The target is a plasmid stabilization protein from Piscirickettsiaceae: MKIIYTKQAQIQLKEVKAFIAKDNPRAAKTHLLQIKSKIELLADLPFIGQINPILNKQSVRDWVVLGYKVIYKVSENQLVILAIYKNIDFDDSTLAENL

The starting nanobody, numbered sequentially along its chain, is: QVQLVESGGGLVQAGGSLRLSCAASGNDFIPLSMGWYRQTPGSQRELVATIRVGPFGFAGNTNYVDSVKGRFTISGDNAKNTVYLQMSSLKPEDTAVYYCNLEALDIDEVEEYDYWGQGTQVTVSS

Backbone model:
């Protein structure tokens, strides 16, 4: 299954890298690569993310990756990464379940 | 379906302040940016201020037209999908209809669209 990033998701990844670089410049590239590597696992397990509770569509899923929520849409032959947000700390109590 | 609800306009004397708000609602879109445009009769809509929805919400990704820099501040409330325009040191030339704009990703087509509020009148008397 092909993974496609929207223009928004590409910009958001660059913004995540920039944010990490402010606190830990040497780790920023490595963290971004780790985030992307985990996103690519969705090609094998497209429905592993939970249904997005706001958008509430079977094909639109949330995948929490290294503290970031990846919102994606599953189509017949492709998986589209729609947006990437920092996961809210309030939800961190379920982190072990997402790993 | 996307709805934008604007509030906070009105009449104010020069040097005064107003705060506009715009709440976005609906469940078939991902917000990309929100902002304010203004228009006087016979003119095209002019950008006033925008704020991008980044991975950390409405944090710090702002843009302003030069004529309002230092006087207007755009901000957002991530939990409410709401943006605010704090307008200070208002001038008669700020008189216009102010329109909320939402740039959003439509989930069904995965395409970007602009949505507009109905507009709120701001009148600055000398």
């Amino acid at each position: 299954m092909k993974i496609i990033y929207t223009k928004q998701a590409q910009i958001q990844l660059k913004e995540v890298k920039a944010f990490i670089a402010k606190d830990n410049p040497r780790a920023a590239k490595t963290h971004l690569l780790q985030i992307k590597s985990k996103i690519e696992l969705l090609a094998d397990l497209p429905f592993i993310g939970q249904i997005n509770p706001i958008l509430n569509k079977q094909s639109v899923r949330d995948w929490v990756v290294l503290g970031y929520k990846v919102i994606y849409k599953v189509s017949e032959n492709q998986l589209v990464i729609l947006a990437i947000y920092k996961n809210i700390d309030f939800d961190d109590s379920t982190l072990a379940e997402n790993l | 379906q996307v709805q934008l609800v604007e509030s906070g306009g009105g009449l104010v004397q020069a040097g005064g302040s107003l705060r506009l708000s715009c709440a976005a609602s609906g469940n078939d879109f991902i917000p990309l940016s929100m902002g304010w445009y203004r228009q006087t009769p016979g003119s095209q809509r002019e950008l006033v201020a925008t704020i991008r929805v980044g991975p950390f919400g409405f944090a710090g990704n702002t843009n302003y037209v030069d004529s309002v820099k230092g006087r207007f501040t755009i901000s957002g409330d991530n939990a409410k999908n709401t943006v605010y325009l704090q307008m200070s040191s208002l001038k008669p030339e700020d008189t216009a209809v102010y329109y909320c704009n939402l740039e959003a990703l439509d989930i069904d087509e995965v395409e970007e669209y602009d949505y507009w509020g109905q507009g709120t009148q701001v009148t600055v008397s000398s």

Every structure and change in binding here comes from prediction, not measurement.

Does R52G/P55N/I107V damage binding to the target? It does; predicted binding suffers badly, and no reliable pose emerges. In the starting design, our first template, CDR2's Arg52 forms a salt bridge with target Glu15 and a hydrogen bond with Gln8, neither possible for glycine's side chain. Pro55 rests against target Gln12, Glu15 and Val16, and CDR3's Ile107 against Leu55 and Lys57. Any of the three mutations could contribute.

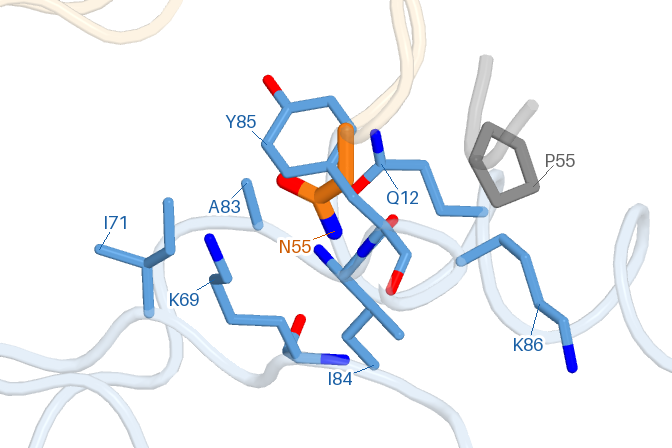
P55N laid onto the template's pose near target Gln12, Tyr85 and Lys86, with the old side chain gray, the new one orange and target residues blue. These views use one predicted model apiece and draw its polar contacts as dashes; the text goes by what most predictions agree on, which may be fewer bonds.

Is binding preserved, improved or reduced following P55D? It is predicted to fall sharply, with no dependable pose. Besides packing on the target, Pro55 makes a backbone hydrogen bond with its Lys86. In this template, aspartate probably loosens the loop and brings a negative charge too near target Glu15.

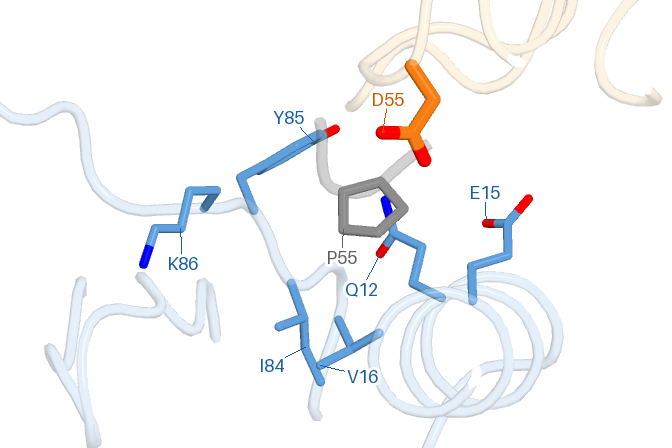
P55D laid onto the template's pose near target Glu15, Val16 and Lys86.

What is the expected binding outcome of G54I? Probably diminished binding. CDR2's Gly54 only grazes the target, whereas isoleucine presses against its Glu15. The pose shifts, and binder Ile30 and Pro31 gain contacts with target Tyr85, but the added bulk may fit poorly while the rest of CDR2 is unchanged.

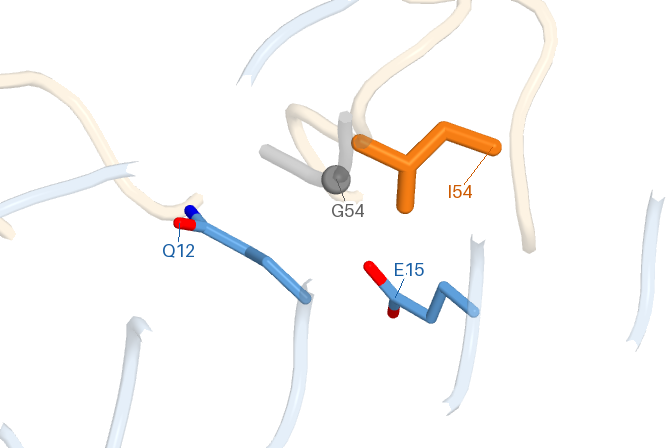
G54I beside target Gln12 and Glu15.

Does D28S/I107V harm binding? It doesn't; predicted binding improves, and this becomes the template. CDR1's Ser28 gives up the aspartate's salt bridge with target Lys57, while binder Asp108 gains packing there. Val107 keeps the isoleucine's contacts, including a backbone hydrogen bond to target Lys73, and adds Val60 and Leu82. The smaller side chain may settle better on this hydrophobic patch, though either mutation could be responsible.

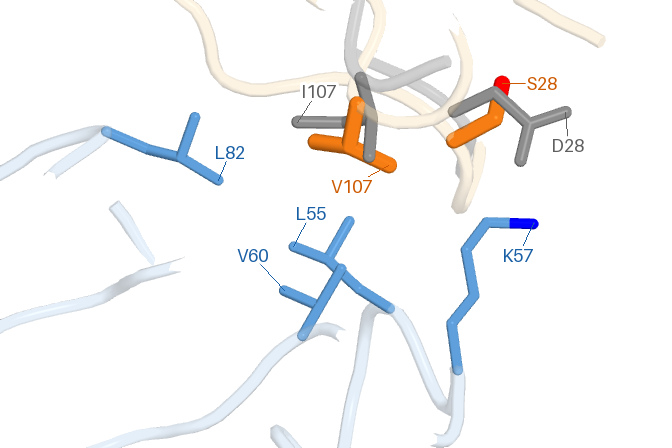
I107V and D28S with target Leu55, Lys57, Val60 and Leu82.

Is binding maintained, strengthened or weakened by I30D/F56M? It is greatly weakened in the prediction, which finds no convincing pose. CDR1's Ile30 sits on target Leu55, Leu82 and Ala83, a nonpolar site where burying a charge should be costly. Methionine also removes the ring that binder Phe56 lays against target Val16, Phe19, Tyr68 and Lys86.

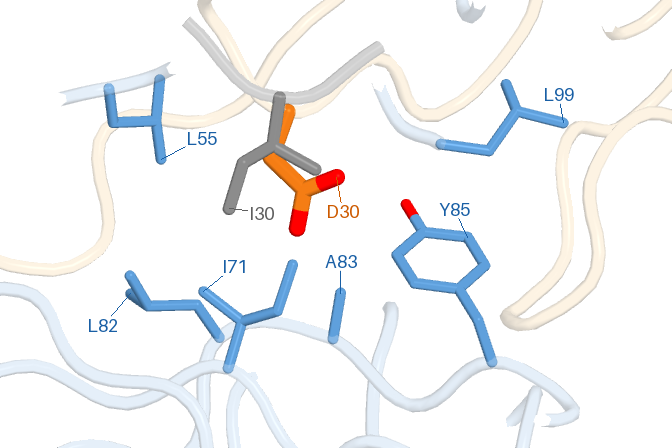
I30D laid onto the template's pose near target Leu55, Leu82 and Ala83.

What should we expect from P31F/R52S? Probably much weaker binding. Phenylalanine at binder position 31 makes as little contact as proline did, merely brushing target Tyr85. Ser52 is too short and uncharged to keep the salt bridge with target Glu15, a plausible cause of the drop.

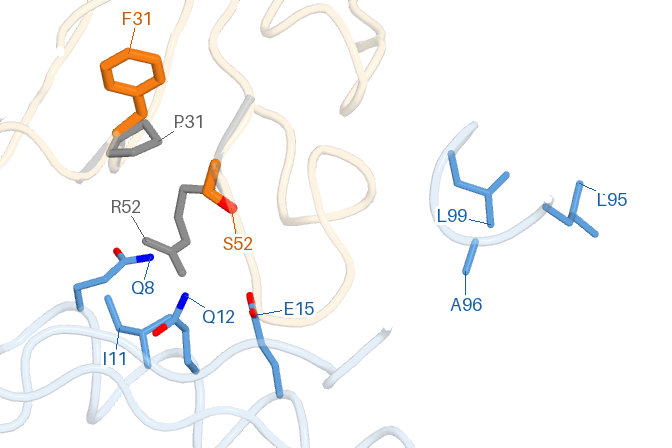
R52S and P31F with target Gln8, Ile11 and Glu15.

Does E103Y damage binding? It doesn't; modelled binding improves, and the mutation joins the template. Neither side chain at this CDR3 position touches the target steadily. Elsewhere, binder Ile30 gains target Ile71 and Tyr85, while Val53 loses a backbone hydrogen bond to target Gln8 and Val107 leaves target Val60. These exchanges don't clearly explain the gain.

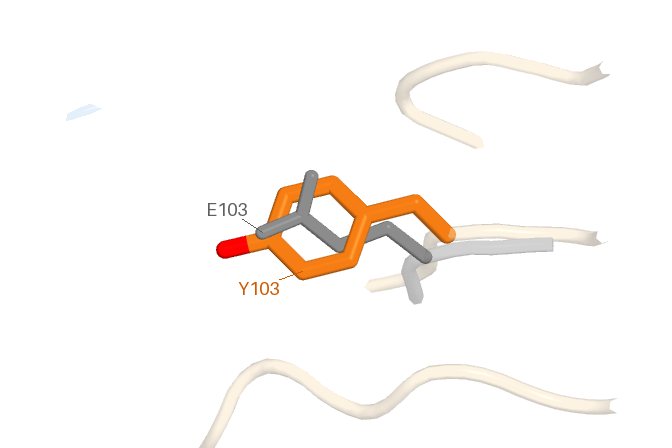
E103Y, with no target residue close enough to draw.

Is binding preserved, improved or reduced following I30Y? Predicted binding is much reduced. Tyrosine keeps target Ile71 and Tyr85 and hydrogen-bonds to Asn52, but loses the isoleucine's packing on Leu55, Leu82 and Ala83. The pose shifts, and binder Val107 parts from target Lys57 and Lys73. The site seems to suit a compact aliphatic group better than a long ring with a polar tip.

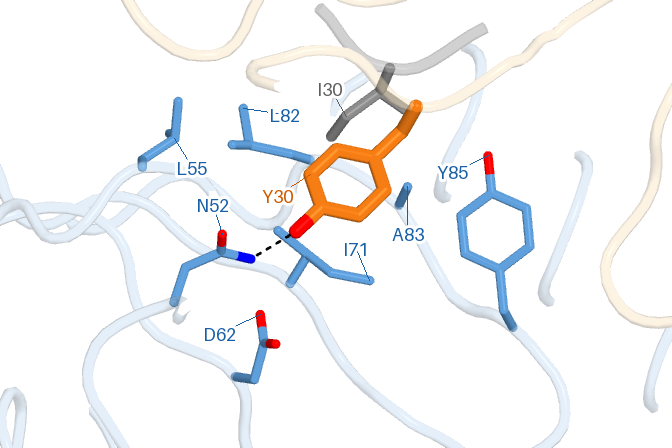
I30Y among target Asn52, Leu55, Ile71, Leu82 and Tyr85.

What is the likely outcome of F29V/P55Y/L105Y? A steep fall in predicted binding, with no settled pose. Binder Phe29 has little contact to lose, but Pro55 packs against the target around Glu15, and CDR3's Leu105 lies on target Leu82. Tyrosine may be too large for either place.

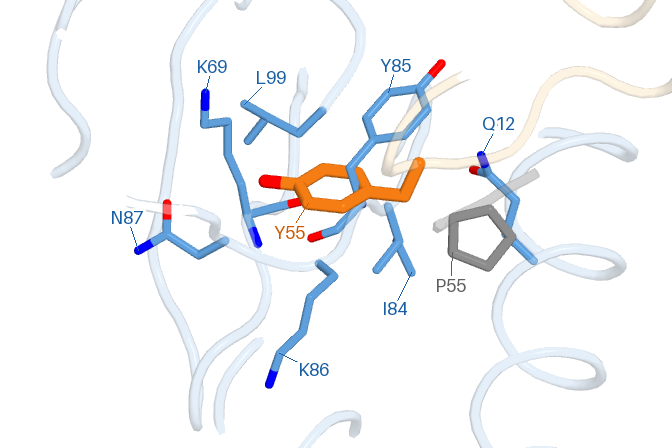
P55Y laid onto the template's pose near target Gln12, Tyr85 and Lys86.

Does L32Y/R52F impair binding? It does; computed binding suffers severely, and the pose becomes uncertain. Binder Leu32 and Arg52 both meet target Gln8, so two aromatic rings may crowd that helix. Phenylalanine also has no charge to offer target Glu15.

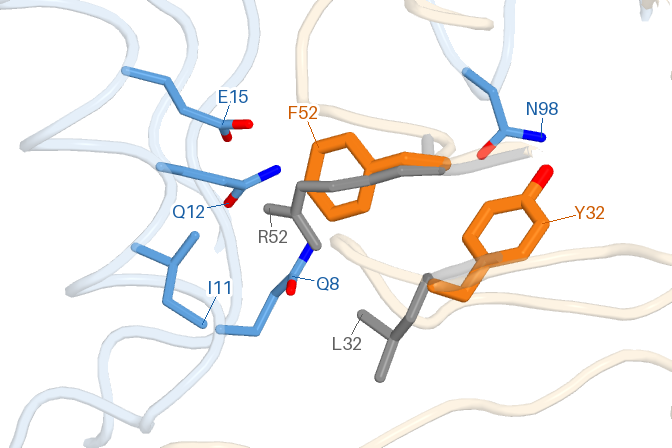
R52F and L32Y laid onto the template's pose near target Gln8 and Glu15.

Does binding hold, rise or fall with F29M/R52S/L105I? It is predicted to fall a long way, without a trustworthy pose. Binder position 29 only skims target Leu55, so the other mutations are likelier causes. Serine again removes the charge paired with target Glu15, and isoleucine reshapes the side chain resting on target Leu82.

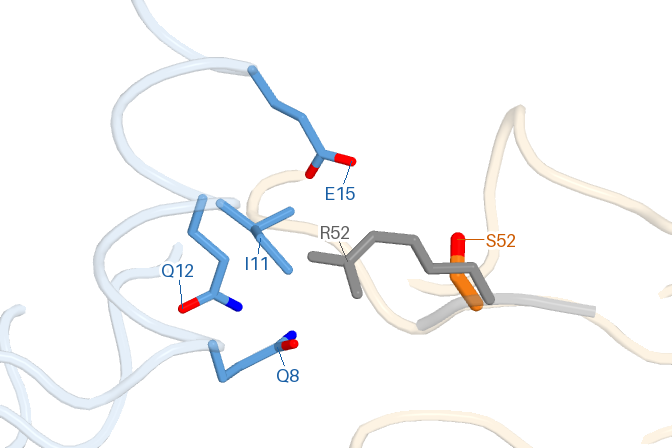
R52S with target Gln8, Ile11, Gln12 and Glu15.

What is the expected binding outcome of F29I/L32I? Probably improved binding, and both enter the template. In CDR1, Ile29 stays at the fringe, near target Leu55 and Leu95, and Ile32 packs on Gln8 as leucine did. Binder Arg52 gains target Ile11, and Val53 recovers its hydrogen bond to Gln8, although Ile30 and Val110 lose some packing. A subtle reseating of the loops may be what helps.

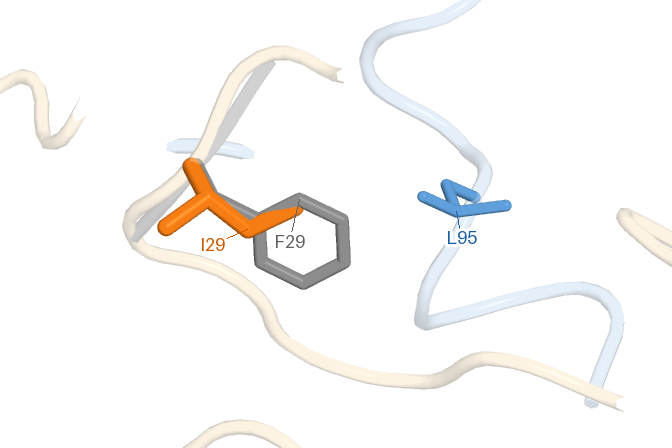
F29I beside target Leu95.

Does L105Q/D108Y damage binding? It does; predicted binding suffers. Polar Gln105 barely reaches target Leu82, on which leucine packed. Tyr108 keeps the packing on target Lys57 and the backbone hydrogen bond to Lys73, but cannot form the aspartate's salt bridge with Lys57. The pose shifts, taking binder Ile30 off target Leu55.

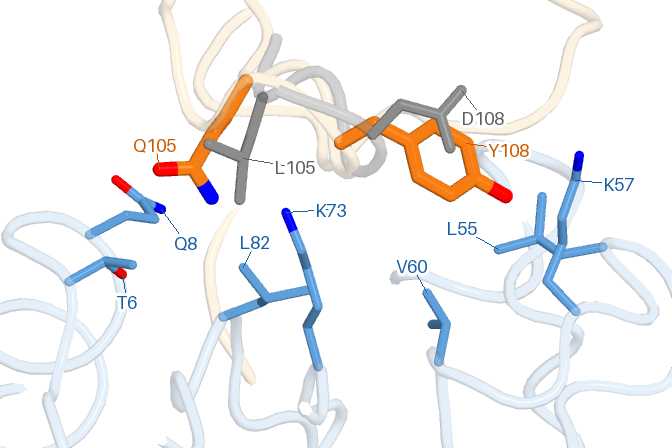
D108Y and L105Q with target Lys57, Lys73 and Leu82.

Is binding preserved, improved or reduced following G54I/P55D/G57R? Improved, by prediction, and all three are carried forward. The pose shifts: binder Asp55 leaves the proline's site by target Glu15, packs on Lys69 and Tyr85, and forms a salt bridge with Lys69. Binder Ile54 also packs on Tyr85, while Arg57 makes no steady contact. Binder Phe56 now lies on the target's Ile54 and Leu55, and Ser28 hydrogen-bonds to its Lys57.

G54I and P55D each lowered predicted binding alone in an earlier template. Here the repositioned loop seems to give both a suitable partner, though Arg57 or the intervening mutations may matter too.

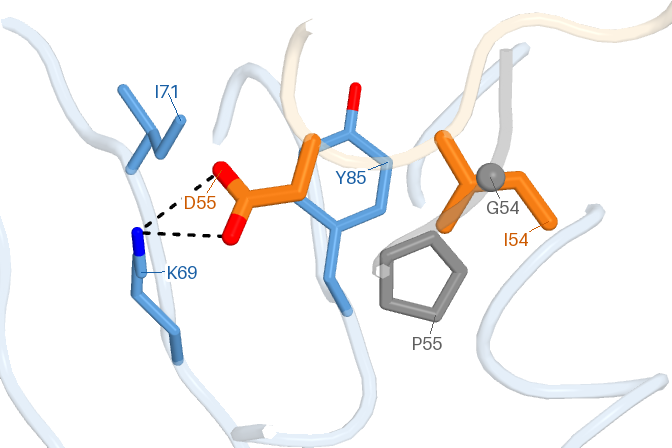
P55D and G54I with target Lys69, Ile71 and Tyr85, the old binder laid onto the new pose.

What should we expect from S28F/F56Y/V107M? Probably far weaker binding. Binder Phe28 trades a hydrogen bond with target Lys57 for packing, Tyr56 loses target Leu55, and Met107 exchanges Lys57 for Val60. Binder Asp108 loses both its salt bridge with Lys57 and its hydrogen bond to Lys73. Larger side chains may be displacing these polar contacts.

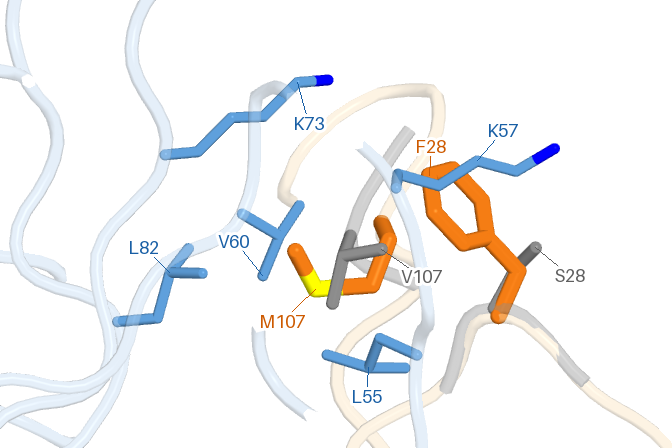
V107M and S28F with target Leu55, Lys57, Val60 and Lys73.

Does I30E/L105V hurt binding? It does; modelled binding drops heavily, and no pose is reliable. Binder Ile30 and Leu105 both pack on target Leu82, and Ile30 also covers Leu55. Glutamate brings charge to that nonpolar surface, and valine may be too short to reach it.

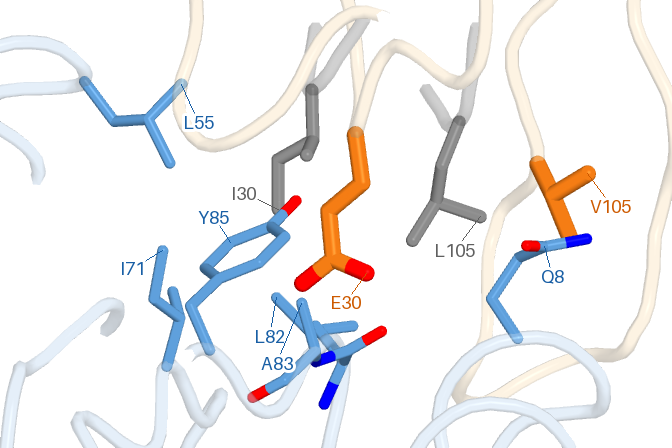
I30E and L105V laid onto the template's pose near target Leu55 and Leu82.

Is binding maintained, strengthened or weakened by I32L/I54V/L105N? It is predicted to be far weaker. Binder Leu32 and Val54 keep their predecessors' contacts with target Gln8 and Tyr85, but polar Asn105 hardly touches Leu82, making it the likeliest cause. Binder Ser28 also loses its hydrogen bond to target Lys57, and Val107 its packing on Leu55.

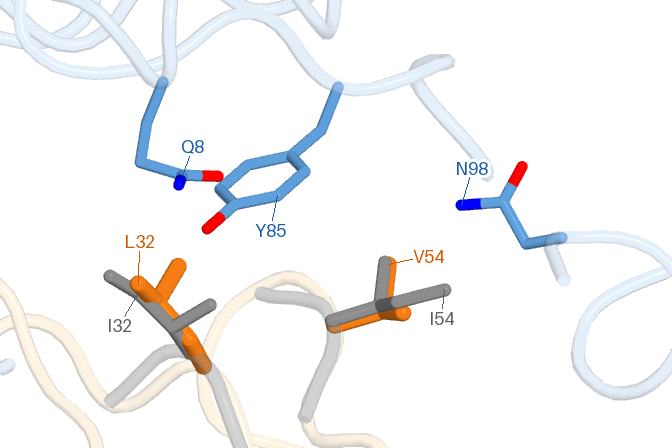
I54V and I32L with target Gln8, Tyr85 and Asn98.

Which design comes out best? The template from the G54I/P55D/G57R round, which also carries D28S/F29I/L32I/E103Y/I107V. It has a confidently modelled interface and is predicted to bind far better than the start.

Its sequence is: QVQLVESGGGLVQAGGSLRLSCAASGNSIIPISMGWYRQTPGSQRELVATIRVIDFRFAGNTNYVDSVKGRFTISGDNAKNTVYLQMSSLKPEDTAVYYCNLYALDVDEVEEYDYWGQGTQVTVSS

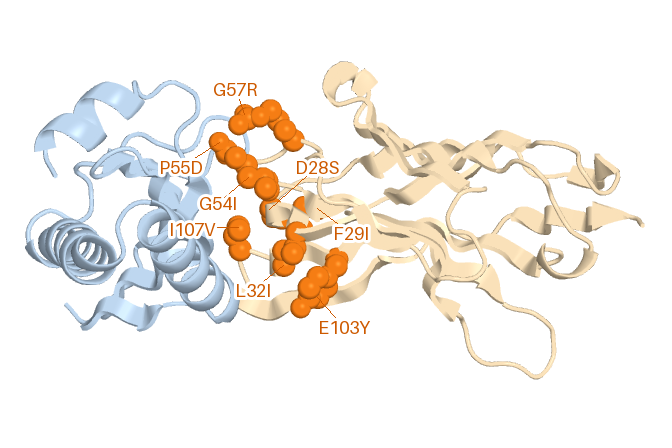
The final complex, with the target pale blue, the binder pale orange and side chains that differ from the start as orange spheres.

What does this target want from a binder? The predictions favor compact aliphatic side chains over its Leu55 and Leu82, supplied by binder Ile30, Leu105 and Val107. Around that patch they favor complementary charges: binder Arg52 for target Glu15, Asp108 for Lys57, and Asp55 for Lys69, the last only with CDR2 repositioned. In that arrangement, binder Ile54 packs on target Tyr85, and Phe56 on the target's Ile54 and Leu55. Binder Ile32 and Glu112 meet target Gln8, Ser28 hydrogen-bonds to Lys57, and the CDR3 backbone to Lys73.

The predictions argue against tyrosine or an acidic residue at binder position 30, and against replacing Arg52 or Leu105, even conservatively in the case of Leu105. Of those substitutions, only I30Y is tested alone, so the other warnings are less certain.